Nanobody recognition of an NlpC/P60 domain-containing protein

The target is an NlpC/P60 domain-containing protein from a marine sediment metagenome.

Target sequence: MPNPLTDILRRNNIANEFVDYVKKWIGTPYTWAGDDFSSLDCSGLMMEGFKGIGEFDDAEDYSANGLYKLFKARKCVEPKKPYMGCLVFWLNKKGKAVHVAVMKDNHLLIHAAGGGQLTETIEDARRNNAYVKQRSLEKVAACRKRRYQQIYKIVDPFLIKKK

Starting nanobody sequence: QVQLQESGGGLVQAGGSLRLSCAASGTTLSNNVNGWYRQAPGKEREFVATIDFGDYTLYADSVKGRFTISRDNAKNTVYLQMNSLKPEDTAVYYCAVVTGVLSYGTTGKLYWGQGTQVTVSS

All structures and binding changes described here are computed predictions, not measurements.

1. The swap under evaluation is S to D at position 103, in CDR3, and the result is predicted to bind more loosely than the starting nanobody. The serine only grazes the target, whereas the aspartate lies against the target's D105. Repulsion between the neighboring negative charges is a likely cost. The starting sequence remains the working design.

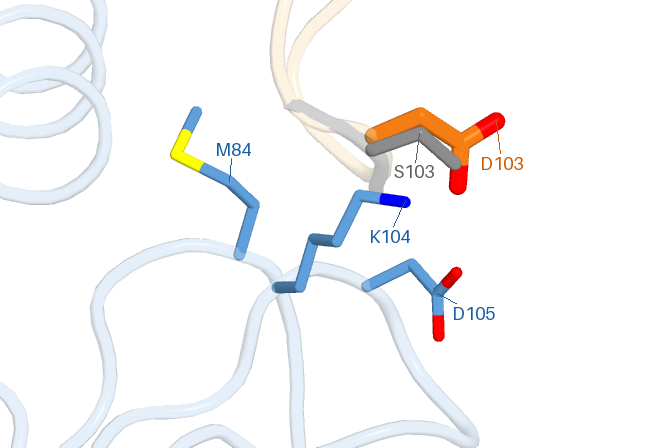
S to D at position 103, with the old side chain gray, the new one orange and the target's M84, K104 and D105 blue. In every panel, a dashed line is a polar contact in that particular model; the description keeps to bonds found in a majority of the models.

2. By the model's reckoning, the variant with G to W at position 108, in CDR3, is a weaker binder than the working design. Tryptophan rests on the target's L9, which glycine scarcely reaches, but the binder's V33 and L110 lose contact with the target's L5. The bulky ring may gain its place at the expense of nearby packing. Glycine stays.

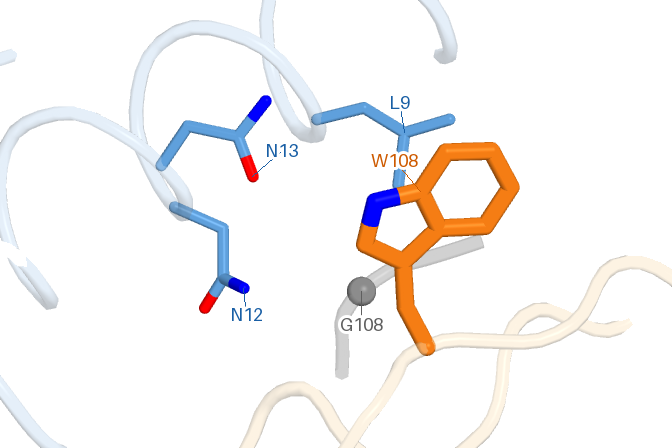
G to W at position 108, beside the target's L9, N12 and N13.

3. What S to G at position 103 does is reduce predicted binding. Both residues brush the same target surface, but the binder's adjacent Y104 no longer meets the target's N16. Glycine allows more backbone freedom, so serine may serve chiefly to steady the loop. The swap is dropped.

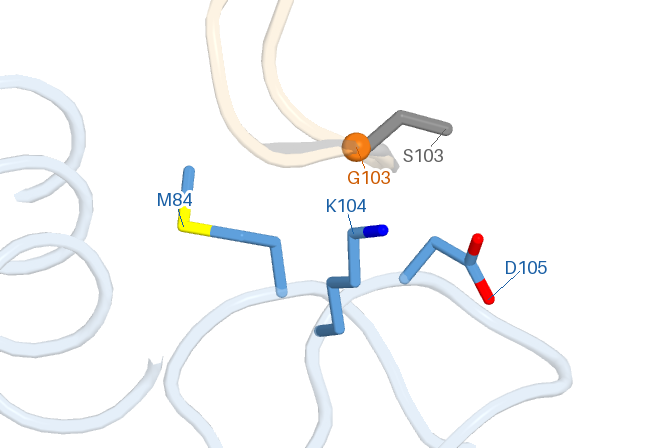
S to G at position 103, near the target's M84, K104 and D105.

4. For Y to R at position 104, in CDR3, computed binding is far lower. The tyrosine lies against the target's N16, V19, D20, K23 and K104, hydrogen-bonds to D20 and pairs its backbone with that of K104. The variant cannot be placed reliably, so its contacts are unknown. Presumably a flexible, charged chain cannot replace a ring that offers both a broad surface and a hydroxyl. Tyrosine stays.

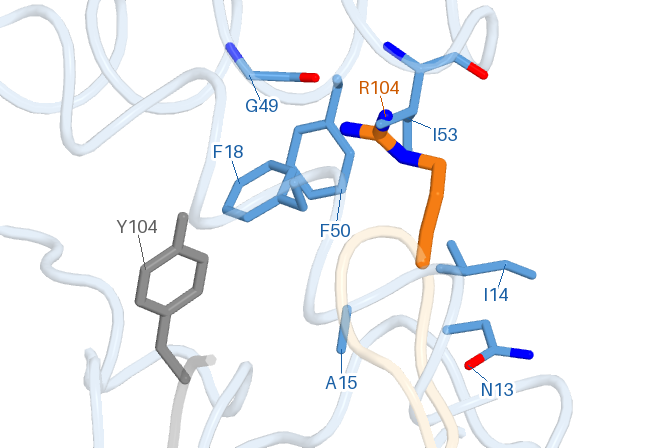
Y to R at position 104, laid onto the earlier design's pose, with target residues including N13, I14, A15 and F18.

5. Under evaluation together are F to Y at position 53 and Y to D at position 56, both in CDR2, and the result is predicted to bind more tightly than the working design. Residue 53 keeps its contact with the target's Y83 and now reaches K81 and N106 as well, hydrogen-bonding to the latter. Residue 56 exchanges a glancing touch on the target's K162 for a salt bridge with its K80. Both changes appear to suit this polar, lysine-rich patch, though their shares cannot be separated here. Both enter the working design.

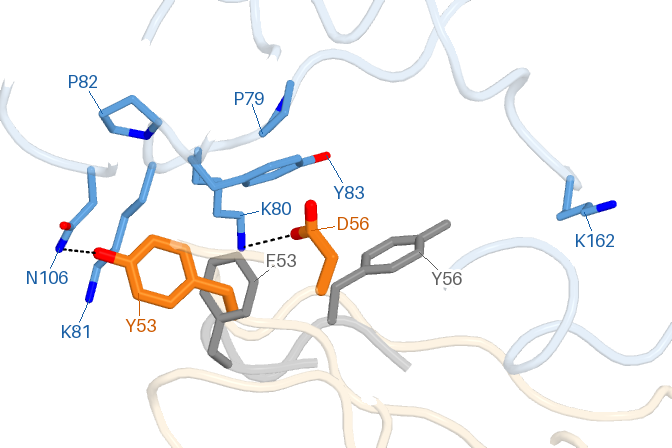
F to Y at position 53 and Y to D at position 56, with target residues including K80, K81, Y83 and N106.

6. The model rates the variant with G to D at position 54 and G to A at position 108 a stronger binder than the working design. Neither glycine makes much contact. In CDR2, the new aspartate settles against the target's P79 and K80, hydrogen-bonds to the backbone of K80 and K81, and forms a salt bridge with K80. The alanine meets the target's N12. Meanwhile the binder's Y53 trades its hold on the target's N106 for a backbone hydrogen bond to K81. The added contacts plausibly outweigh the losses, but the credit belongs to the pair, and both swaps are kept.

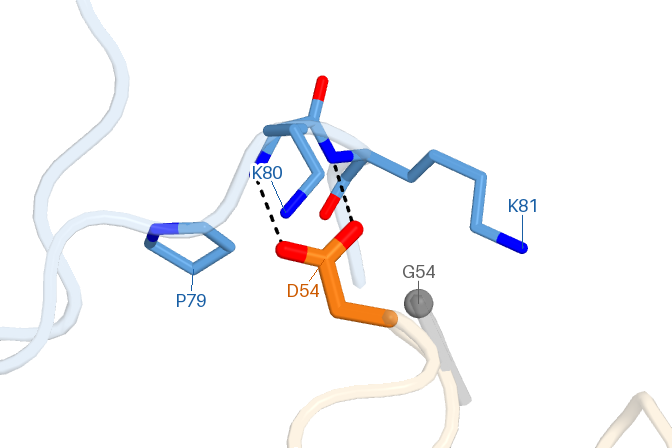
G to D at position 54, beside the target's P79, K80 and K81.

7. The joint effect of L to E at position 58, in CDR2, and L to V at position 110, in CDR3, is to reduce predicted binding. Residue 58 keeps the target's K162 but loses P4, while residue 110 keeps the target's L9 but loses L5. The binder's V33 and T50 also leave L5, although its W112 arrives there. Thinner nonpolar cover over this target helix is a reasonable explanation. Neither swap is kept.

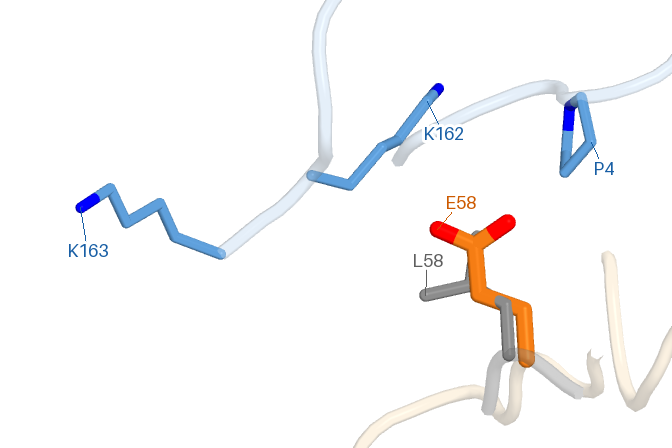
L to E at position 58, near the target's P4, K162 and K163.

8. For Y to F at position 53, modelled binding is lower. Without its hydroxyl, the residue still meets the target's Y83 and keeps its backbone hydrogen bond to K81, but no longer rests against that lysine. The binder's D54 also loses its salt bridge with the target's K80. This isolated reversal suggests that the hydroxyl helps seat CDR2, and tyrosine is retained.

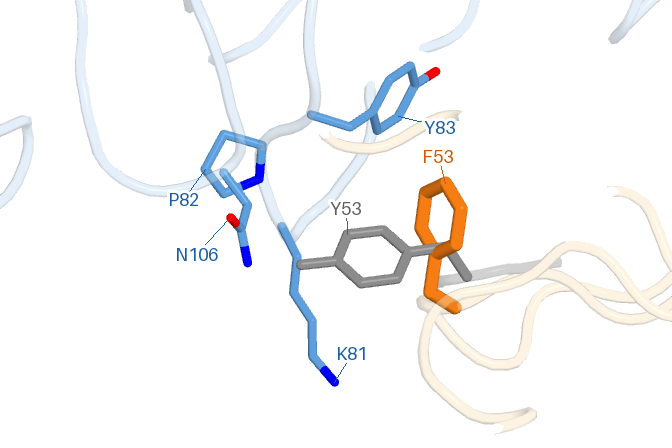
Y to F at position 53, with the target's K81, P82, Y83 and N106.

9. It is L to F at position 110 that is evaluated, and the result is expected to bind far more loosely than the working design. Both side chains contact the target's L5 and L9. Elsewhere, the target's N106 loses its backbone pairing with the binder's L102 and regains a hydrogen bond from the binder's Y53. The rigid ring may shift CDR3, but the contacts do not explain so large a drop. Leucine stays.

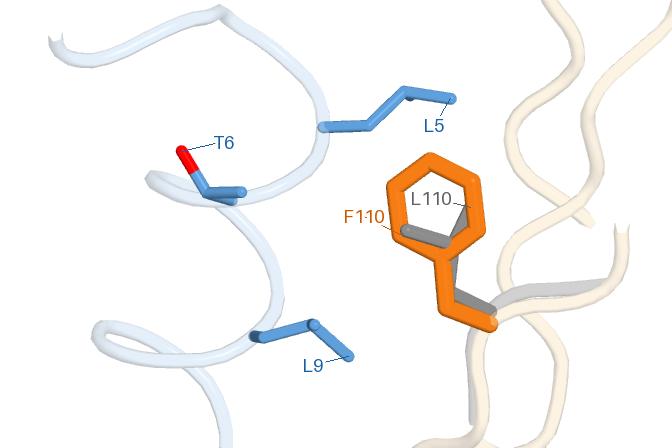
L to F at position 110, beside the target's L5, T6 and L9.

10. By the model's estimate, the variant with Y to R at position 104 and L to P at position 110 is a far weaker binder. No dependable arrangement of the complex emerges. The swaps remove both the extensively engaged tyrosine and the leucine that covers the target's L5 and L9. Because the arginine alone is already very costly, the effect of proline cannot be judged. Both are discarded.

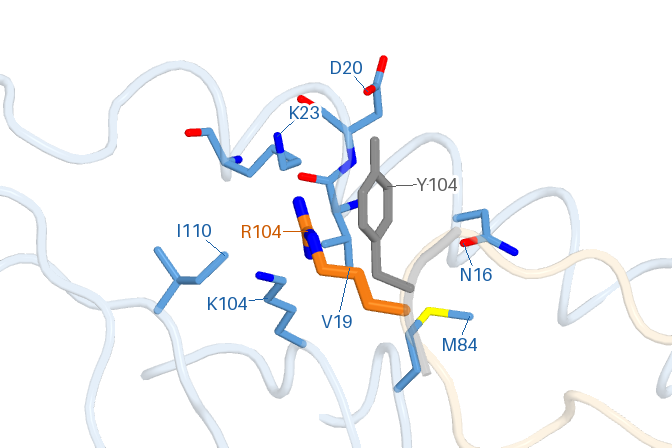
Y to R at position 104, laid onto the earlier design's pose, with target residues including N16, V19, D20 and K23.

11. What V to L at position 101, in CDR3, does is boost predicted binding. In the working design, valine only skims the target's I8, N12, Y83 and M84. Leucine leans on Y83 and forms a backbone-to-backbone hydrogen bond with M84. The binder's V98, T99 and L102 also gain contacts with the target's I8, N12 and N106, respectively. The longer side chain seems to settle the loop enough to offset losses that include the salt bridge of the binder's D54. The swap is carried forward.

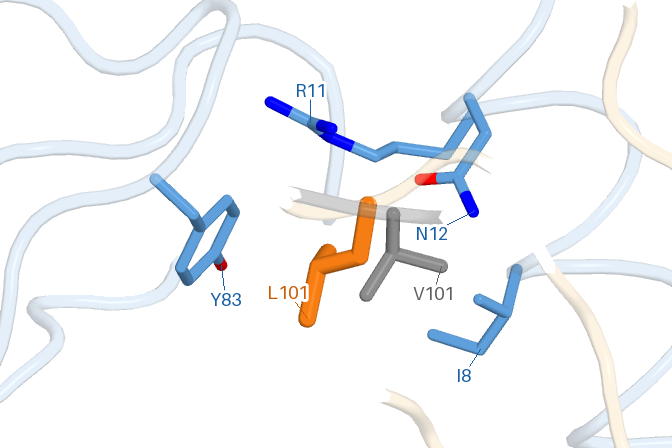
V to L at position 101, with the target's I8, R11, N12 and Y83.

12. For Y to D at position 53 with K to Q at position 109, in CDR3, computed binding is far lower. In the working design, the tyrosine lies on the target's K81 and Y83 and again hydrogen-bonds to N106, while residue 109 hardly reaches the target's L9. The variant's placement is too uncertain to read. Loss of the ring is the likelier cause, though neither swap is tested alone. Both are rejected.

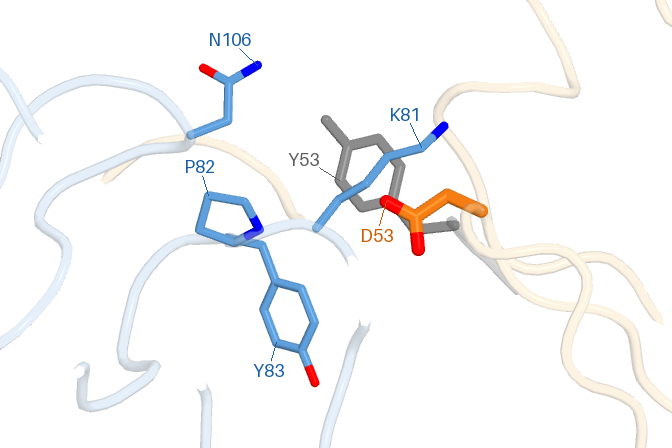
Y to D at position 53, near the target's K81, P82, Y83 and N106.

13. The swaps evaluated are Y to L at position 53 and V to L at position 98, in CDR3, and the predicted result is a looser binder than the working design. Residue 53 retains the target's Y83 but gives up K81 and N106. Residue 98 covers the target's L5, I8 and L9 as before, yet the binder's T99 and A108 lose backbone hydrogen bonds to that helix. Either a poorer CDR2 fit or crowding in CDR3 could be responsible. Neither swap is kept.

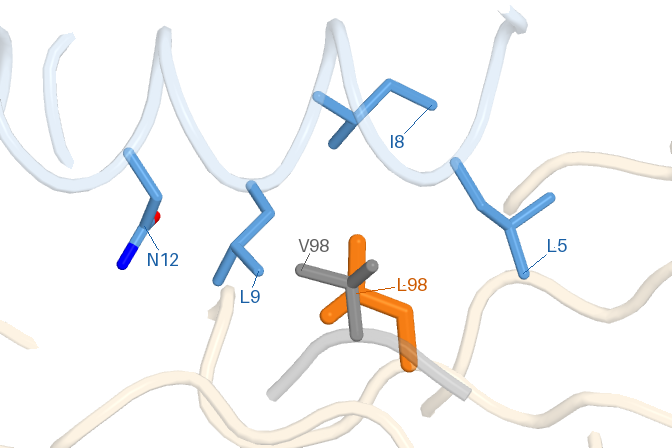
V to L at position 98, beside the target's L5, I8, L9 and N12.

14. The model judges the variant with Y to H at position 53 and A to M at position 108 a far weaker binder than the working design. Histidine keeps the target's K81 and Y83 but lacks the bond to N106. Methionine extends beyond the target's N12 to I8 and L9, without alanine's backbone bond to N13. The binder's Y37 and T99 also lose hydrogen bonds to this helix. As with tryptophan, bulk at position 108 may disturb its surroundings, although histidine could share the blame. Both swaps are dropped.

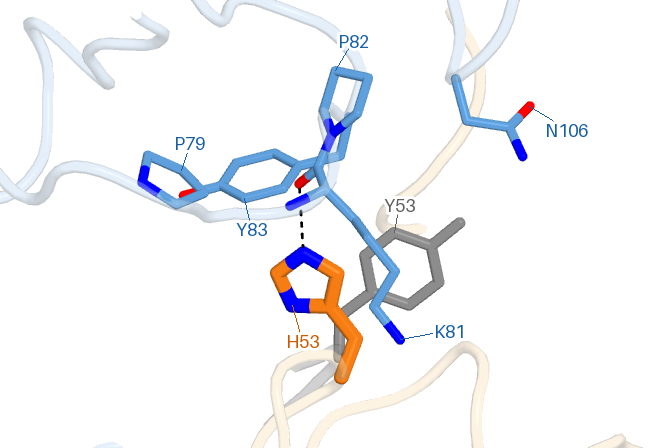
Y to H at position 53, with target residues including K81, Y83 and N106.

15. The effect of G to L at position 35, in CDR1, is to reduce modelled binding. Leucine presses on the target's L5, which glycine only approaches. The binder's W112 also gains that contact, but its V33 and T50 lose it, and its Y37 loses a hydrogen bond to the L5 backbone. Glycine probably leaves room that this target leucine needs, and it is retained.

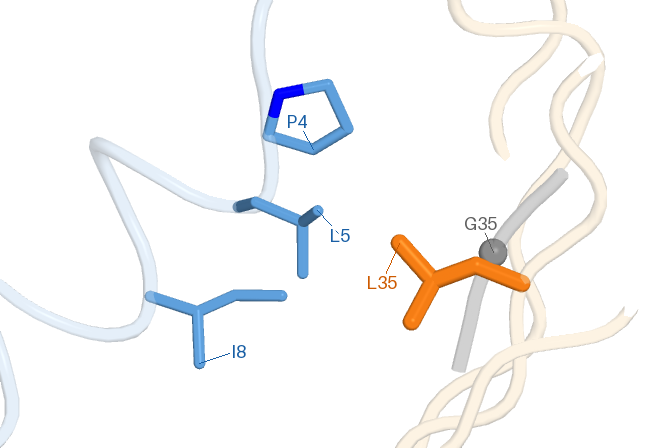
G to L at position 35, near the target's P4, L5 and I8.

The best design overall comes from trial 11 and is predicted to bind far better than the start, with a confidently modelled interface. It carries F to Y at position 53, G to D at position 54, Y to D at position 56, V to L at position 101 and G to A at position 108.

Final sequence: QVQLQESGGGLVQAGGSLRLSCAASGTTLSNNVNGWYRQAPGKEREFVATIDYDDDTLYADSVKGRFTISRDNAKNTVYLQMNSLKPEDTAVYYCAVVTGLLSYGTTAKLYWGQGTQVTVSS

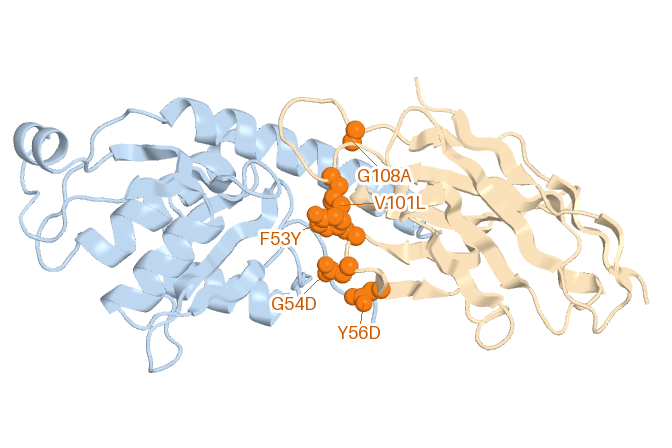
The final complex, with the target pale blue, the binder pale orange and the side chains that differ from the start as orange spheres.

Around the target's P4, L5, I8 and L9, the predictions favor a closely fitted, largely nonpolar surface, supplied by the binder's V33, Y37, F47, T50, L58, V98 and L110, with small residues at positions 35 and 108. Along the target loop from P79 to Y83, they favor tyrosine at binder position 53 and aspartates at 54 and 56, facing the target's K80, though each aspartate is tested only in a pair. In CDR3, they favor leucines at 101 and 102, whose backbones pair with the target's, serine at 103 and especially tyrosine at 104.

The predictions argue against aspartate or glycine at binder position 103, arginine at 104, phenylalanine at 53 or 110, and bulk at 35 or 108. On this target, a larger side chain appears to help when it adds contact while leaving the fit around the target's L5 intact.